The target is a structural protein from Desulfonatronum sp. SC1, possibly a single domain of it.

Target sequence: MHQNNTDGIFEQFSTFEYGLRAMIKQVKTDIDKGHNSIAKLISKYAPSKENTTENYIKYVAAQTGIDRNAGLVSTKTALRNLIKAMVRFENGQNYPVSDKQFEEAYKLL

Starting binder sequence: MNLDIPDLTPIQRERLEAIVRQAIARHPDDPNPASIELRADPDDPGIVRVRIRFHKPGRRVLIYMDLEDLAAMPPEDVAELLQ

All structures and outcomes described here were computed with a structural model and, however plausible, have not been verified by experiment.

The first variant was Arg26Trp/Leu62Phe/Asp77Val. Binder Arg26, in helix 1, had no steady partner; Leu62, in strand 4, lay against target Glu90 and made a backbone hydrogen bond to Asn91; and Asp77, in helix 3, hydrogen-bonded to target Tyr18. For this variant, the interface was predicted to bind better, and it became the current lead. The binder shifted, with Trp26 meeting target Tyr95, Phe62 staying on Glu90 without the backbone bond, and Val77 resting on Ser14 and Tyr18. Added nonpolar contact probably helped, though no single substitution could be credited.

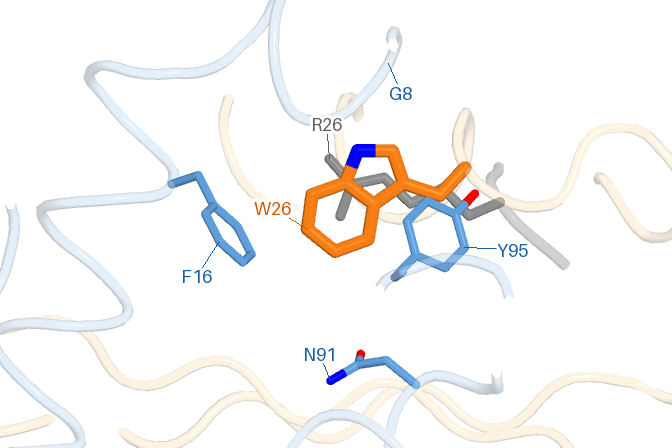
Arg26Trp with target Phe16, Asn91 and Tyr95, showing the old side chain in gray, the new one in orange and target residues in blue. The close-ups each come from a single predicted structure, whose polar contacts are dashed; the description keeps to bonds found in a majority of the models.

Asp69Thr changed a helix 2 residue that touched target Tyr18 and formed a salt bridge with Arg21. With it introduced, the predicted verdict was severe impairment, and the lead stood. The model found no reliable placement for the binder. Threonine is neutral and cannot replace a carboxylate's charge, so the pairing with Arg21 may have been an important anchor.

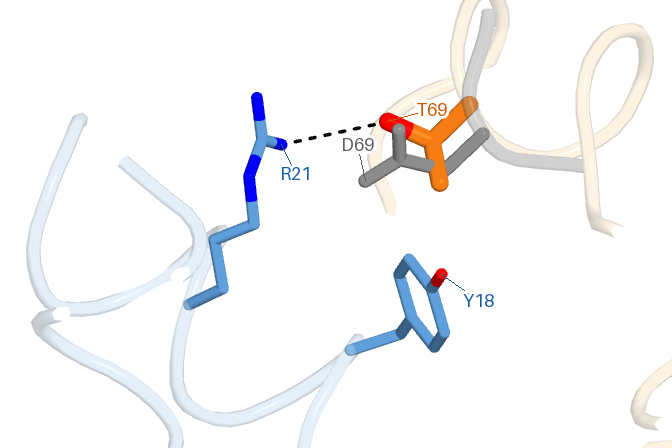
Asp69Thr with target Tyr18 and Arg21.

In Asp41Glu/Tyr64Arg/Leu81Val, the binder's loop residue Asp41 had bonded to target Gln26 and Lys44, strand residue Tyr64 had covered target Ala22, Met23 and Gln26, and Leu81 in helix 3 had touched target Thr15. Against the current lead, the variant was predicted to bind more weakly and was dropped. In a shifted pose, Arg64 gained a salt bridge to target Glu90 but left Ala22, Glu41 lost Lys44, and Val81 only grazed Thr15. The new charge pair apparently did not repay these losses.

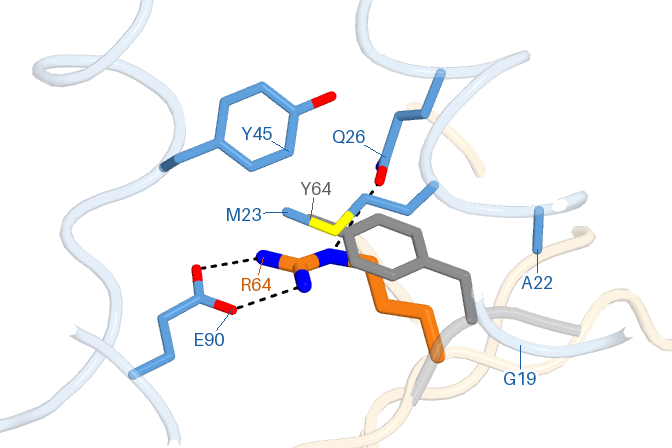
Tyr64Arg with target Ala22, Met23, Gln26, Tyr45 and Glu90.

Asp43Glu/Tyr64Phe lengthened a loop residue paired with target Lys44 and removed the hydroxyl from the ring over target Ala22, Met23 and Gln26. The modelled interface bound better, and both substitutions were carried forward. Phe64 kept those partners and added target Tyr45, while Glu43 held its salt bridge despite approaching the like-charged target Asp30. Neighboring binder Asp44 gained a hydrogen bond to target Gln26. A wholly nonpolar ring may have suited this patch, although the loop's new contacts could also explain the gain.

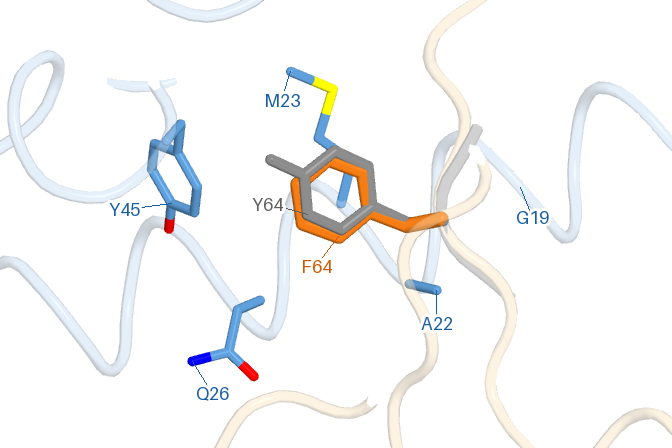
Tyr64Phe with target Ala22, Met23, Gln26 and Tyr45.

Arg60Lys/Met65Phe altered strand 4, where Arg60 hydrogen-bonded to the backbone of target Phe89 and Glu90, and Met65 touched only target Tyr18. The expected result was an improvement, making this the current lead. Lys60 stayed against Glu90 without those bonds, while Phe65 spread across target Thr15, Phe16, Tyr18 and Gly19. Binder Ile19 also reached target Phe16. Glycine has no side chain and leaves room on a helix surface, which the flat ring plausibly filled.

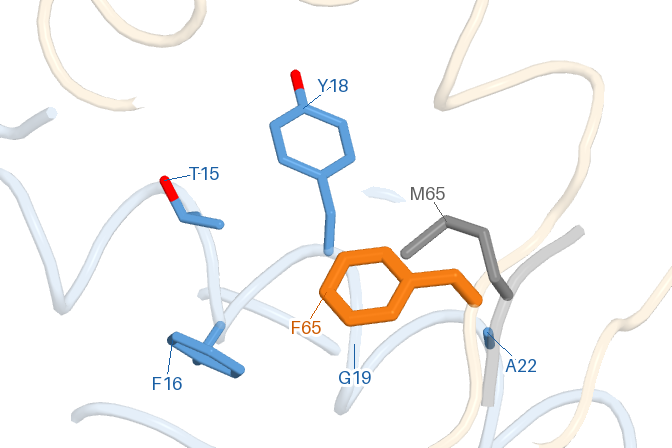
Met65Phe with target Thr15, Phe16, Tyr18 and Gly19.

Phe62Trp/Phe65Trp/Glu76Gln enlarged the Phe65 ring just described, along with Phe62, which by then touched target Tyr45 and Glu90 and had regained the backbone bond to Asn91. Glu76, in helix 3, had no lasting contact. Compared with the lead, this variant was predicted to bind more weakly and was set aside. Trp62 additionally reached target Met23 and Met86, but Trp65 and binder Ile19 both lost target Phe16, and Gln76 found no partner. The bulkier rings may have disturbed an already close fit.

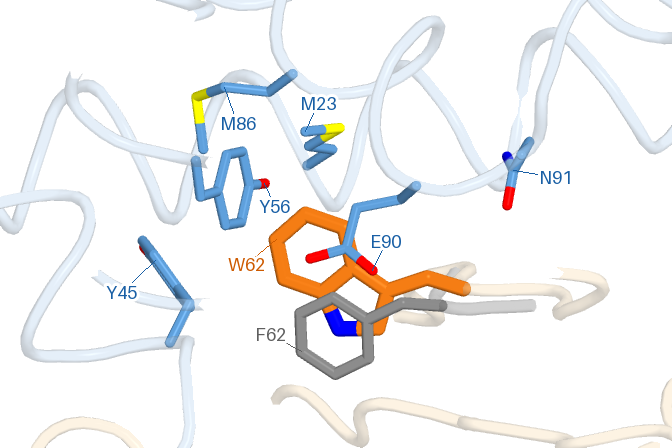
Phe62Trp with target Met23, Tyr45, Met86, Glu90 and Asn91.

Arg49Trp replaced a strand 3 residue lying against target Tyr45. The interface of this variant was computed to bind better, and it took over as the lead. Trp49 covered both target Lys44 and Tyr45, while binder Pro42 and Ile63 gained contacts with target Lys44 and Phe16, respectively. Binder Arg51 lost a salt bridge to target Glu90. The gain belonged to this lone substitution, probably because the indole offered a broad packing surface and removed a positive charge near a target lysine.

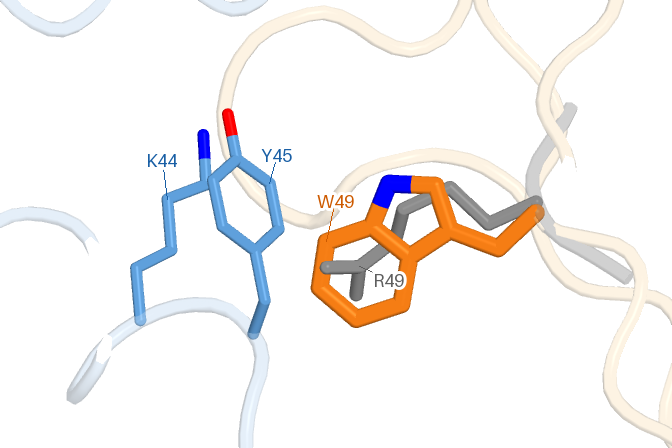
Arg49Trp with target Lys44 and Tyr45.

Asp41Glu/Lys60Tyr combined lengthening the aspartate bound to target Gln26 and Lys44 with replacing a lysine that now touched target Phe89 and formed a salt bridge with Glu90. The predicted effect was a large impairment, so neither was kept. Glu41 retained both partners, but Tyr60 lay on target Pro47 and Glu90 with no charge to offer. Binder Pro42 and Trp49 also lost target Lys44. The missing salt bridge and the loosened packing could both have contributed.

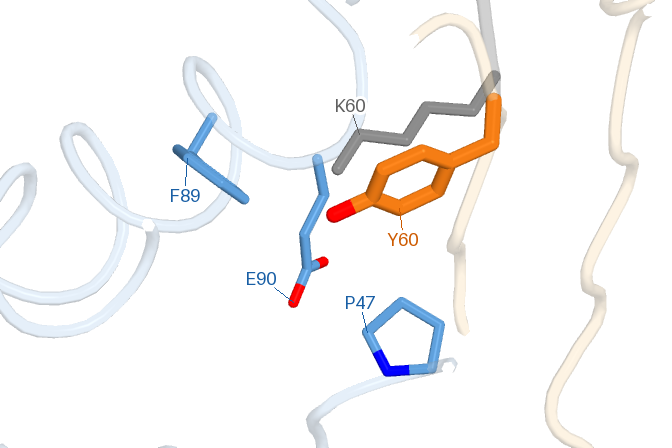
Lys60Tyr with target Pro47, Phe89 and Glu90.

Phe62Gln/Phe65Ile removed two strand 4 rings, one on target Tyr45 and Glu90, the other on the target helix around Gly19. Relative to the current lead, predicted binding was far weaker, and the variant was discarded. Gln62 kept Glu90 and the backbone bond to Asn91 but lost Tyr45, while Ile65 merely brushed target Ala22. Nonpolar character alone seemed insufficient at position 65, where a short, branched side chain could not span the same surface.

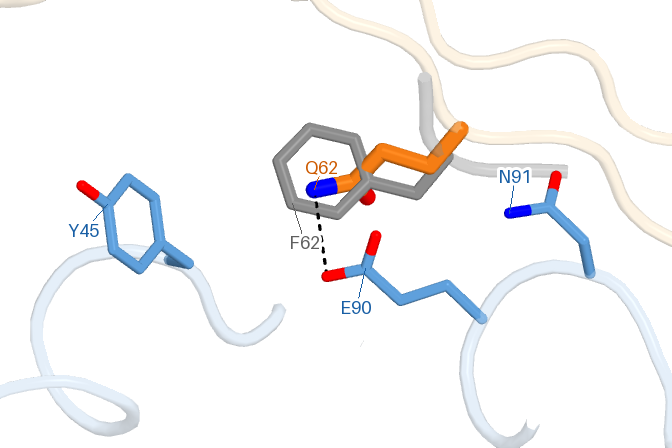
Phe62Gln with target Tyr45, Glu90 and Asn91.

In Asp44Ala/Arg51Met, the binder's loop residue Asp44 had bonded to target Gln26 and Lys33 while sitting near Asp30, and Arg51 in strand 3 had hydrogen-bonded to the backbone of target Tyr45. The interface was predicted to bind worse, leaving the lead unchanged. Ala44 scarcely reached Gln26, and Met51 had no stable contact. Any relief from repulsion by Asp30 was probably outweighed by the polar bonds given up.

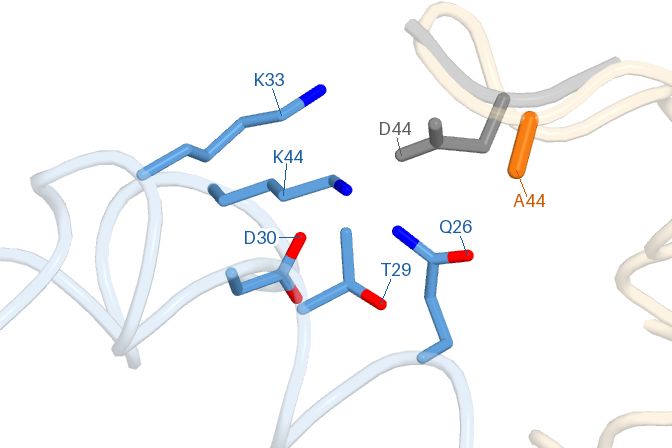
Asp44Ala with target Gln26, Asp30, Lys33 and Lys44.

Asp41Glu/Ile63Gln altered the aspartate that held target Gln26 and Lys44, together with a strand 4 isoleucine nestled against target Phe16 and Tyr95. The computed verdict was marked impairment, and the pair was rejected. Glu41 kept the salt bridge but lost its hydrogen bond to Gln26, and Gln63 made only glancing contacts. Binder Ile19, Gln22 and Trp26 all lost target Phe16, suggesting that the polar amide unsettled a nonpolar cluster. Glu41 had now appeared in three variants with weaker predicted binding, though never alone.

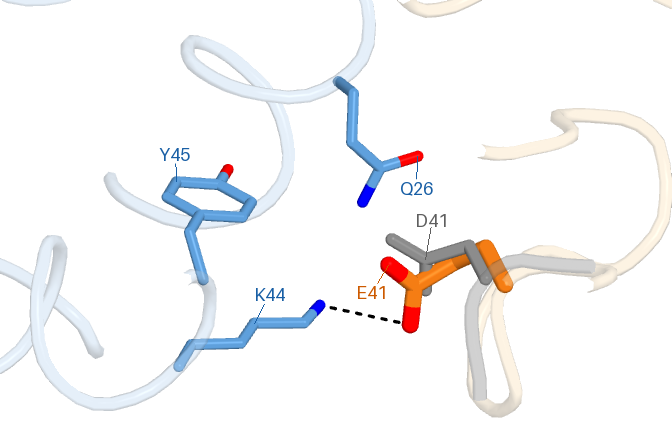
Asp41Glu with target Gln26, Lys44 and Tyr45.

Trp26Arg/His27Phe/Glu80Ala restored the original arginine where Trp26 covered target Phe16, Asn94 and Tyr95. Binder His27, in the adjoining loop, and Glu80, in helix 3, only skimmed target Asn94 and Ser14, respectively. Beside the lead, the variant was expected to bind more weakly and was not retained. Arg26 kept Tyr95 and hydrogen-bonded to the Asn94 backbone, Phe27 settled on Asn94, and Ala80 grazed target Glu11. However, positions 19, 22 and 26 all left target Phe16, a loss the new contacts apparently could not offset.

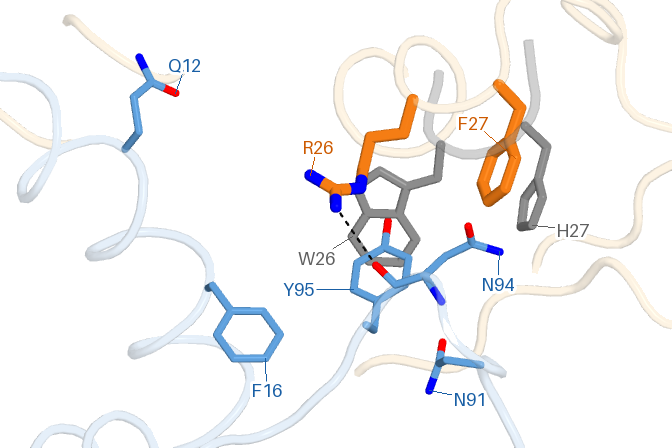
Trp26Arg and His27Phe with target Phe16, Asn94 and Tyr95.

Phe65Arg/Glu80Ala replaced the ring lying across target Thr15, Phe16, Tyr18 and Gly19, and again removed the slight contact with target Ser14. The modelled interface bound much worse, so the lead remained. Arg65 reached Gly19 and hydrogen-bonded to the Thr15 backbone but abandoned both aromatic partners, while Ala80 had no steady contact. A flexible, charged chain was probably a poor substitute on this largely nonpolar surface.

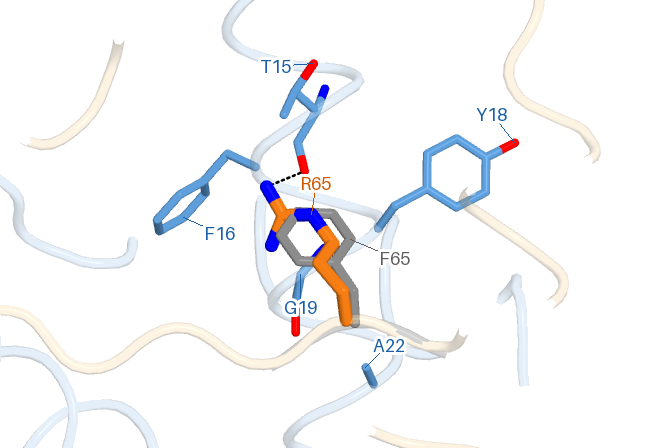
Phe65Arg with target Thr15, Phe16, Tyr18 and Gly19.

Arg53His/Lys60Arg/Phe65Asp changed the same ring, the lysine paired with target Glu90, and a strand 3 arginine that just reached target Pro47. Together they brought a steep predicted impairment and were not adopted. Arg60 preserved the salt bridge and added a hydrogen bond between the backbones, whereas neither His53 nor Asp65 held a target contact. Losing Phe65 was the likeliest cause, since each replacement tried there had accompanied a predicted decline.

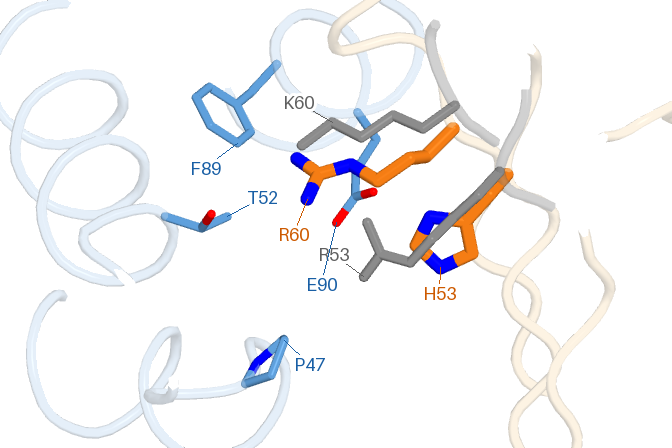
Lys60Arg and Arg53His with target Pro47, Phe89 and Glu90.

Ile47Arg/Phe64Tyr replaced a strand 3 isoleucine on target Ala22 and Gln26 and returned the hydroxyl to the ring over target Ala22, Met23, Gln26 and Tyr45. Against the current lead, the variant was computed to bind far more weakly and was dropped. Tyr64 kept the same partners. Arg47 hydrogen-bonded to target Gln26 and Thr29, but left Ala22 and lay against Lys25, where like charges may have repelled. Helix 1 of the binder also lost contacts with target Phe16 and Asn94.

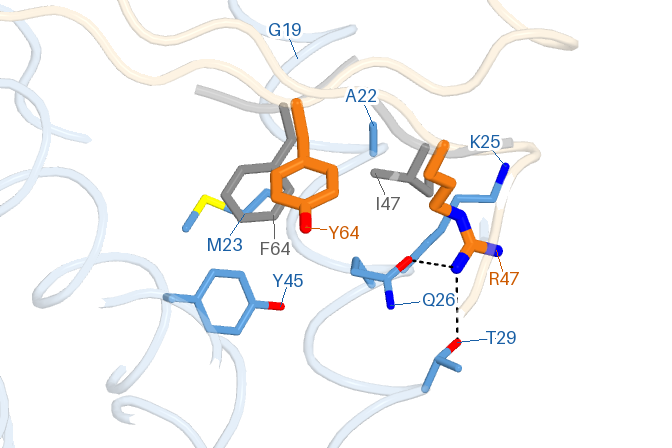
Phe64Tyr and Ile47Arg with target Ala22, Met23, Lys25, Gln26, Thr29 and Tyr45.

Ile47Trp/Arg51Asn/Arg53Gln enlarged that isoleucine and removed the strand 3 arginines that bonded to the target Tyr45 backbone and brushed Pro47. For this variant, the interface was predicted to bind much worse, and the lead held. Trp47 covered target Ala22, Lys25 and Gln26, but Asn51 and Gln53 found no steady partners, and helix 1 again lost contacts with target Phe16. The bulky indole may have nudged the binder out of position, though its effect could not be separated from the loss of the arginines.

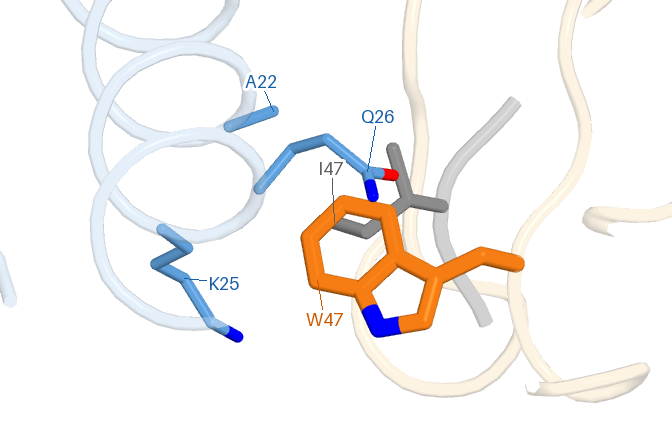
Ile47Trp with target Ala22, Lys25 and Gln26.

Arg53Phe/Val77Ser changed the arginine at the edge of target Pro47 and the helix 3 valine resting on target Tyr18. The verdict for predicted binding was impairment, and neither substitution was carried forward. Phe53 gained packing against target Pro47 and Glu50, while Ser77 left Tyr18 and only skimmed Glu11, Ser14 and Thr15. Nonpolar cover of Tyr18 may have been worth more than the new peripheral contact.

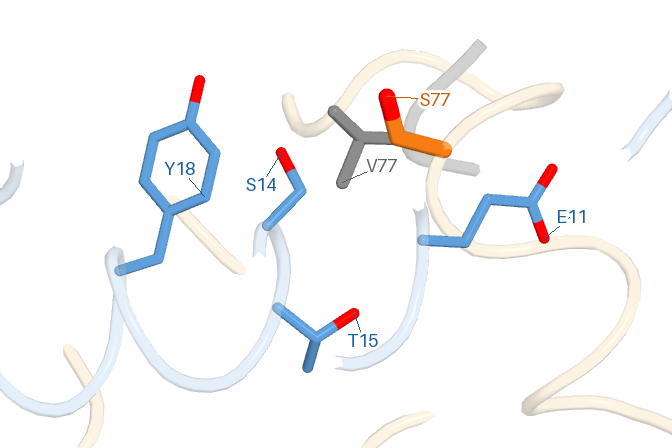
Val77Ser with target Glu11, Ser14, Thr15 and Tyr18.

Glu80Asp shortened a helix 3 side chain that made only faint contact with target Ser14. The variant and the current lead were predicted to bind about the same, and the lead was kept. Asp80 touched target Glu11 and hydrogen-bonded to the Gln12 backbone, while binder Gln22 lost target Phe16. These small changes may have cancelled, or contacts at this edge may simply have counted for little.

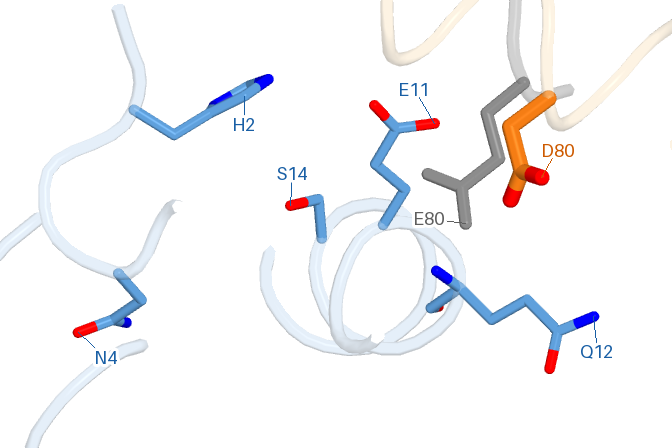
Glu80Asp with target Glu11, Gln12 and Ser14.

In Gln22Lys/Glu43Pro/Ile47Glu, binder Gln22 in helix 1 had touched target Phe16, loop residue Glu43 had bonded to target Lys33, His35 and Lys44, and Ile47 had rested on target Ala22 and Gln26. Predicted binding was far worse, and the variant was rejected. No trustworthy pose emerged, so contacts could not explain the result. Proline would remove the loop's salt bridges at position 43 and constrain its backbone, while the other substitutions would put charges at packing sites; any of these might have been responsible.

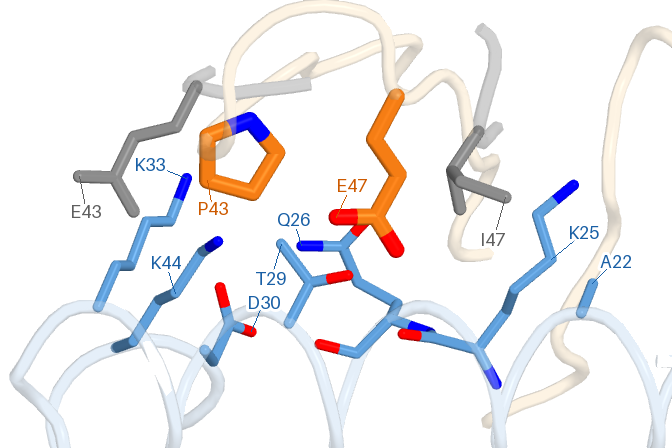
Ile47Glu and Glu43Pro, laid onto the earlier design's pose, with target Ala22, Gln26, Lys33 and Lys44.

The best design overall was the lead established by Arg49Trp, which also carried Arg26Trp, Asp43Glu, Arg60Lys, Leu62Phe, Tyr64Phe, Met65Phe and Asp77Val. It was predicted to bind far better than the starting design, with a confidently modelled interface.

Final binder sequence: MNLDIPDLTPIQRERLEAIVRQAIAWHPDDPNPASIELRADPEDPGIVWVRIRFHKPGRKVFIFFDLEDLAAMPPEVVAELLQ

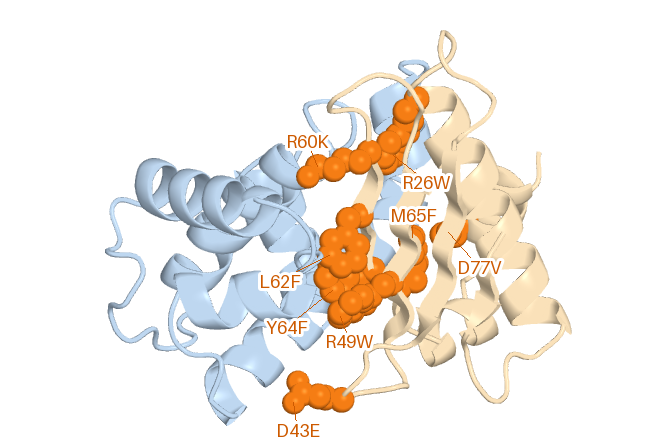
The whole final complex, with the target in pale blue, the binder in pale orange and side chains that differ from the start as orange spheres.

For this target, the predictions favor a nonpolar core built on binder strand 4, with Phe62 against target Tyr45 and Glu90, Phe64 over target Ala22 and Met23, and Phe65 across the target helix at Gly19. They also favor enclosing target Phe16 with binder Ile19, Trp26 and Ile63, covering target Lys44 and Tyr45 with Trp49, and keeping compact nonpolar side chains at binder positions 47 and 77.

Around that core, the model prefers complementary charges: binder Asp66 and Asp69 facing target Arg21 and, for Asp66, Lys25; an acidic loop of Asp41, Glu43 and Asp44 facing target Lys33 and Lys44; and a positive residue at binder position 60 beside target Glu90. Binder Arg51 adds a hydrogen bond to the target backbone, while position 80 appears to accept either acidic residue.

The predictions argue against removing the charge of binder Asp69, putting polar or charged side chains into the core, enlarging its phenylalanines to tryptophan, or lengthening Asp41. Only Arg49Trp, Asp69Thr and Glu80Asp were tested alone, so the other preferences are inferred from combined substitutions and unchanged contacts.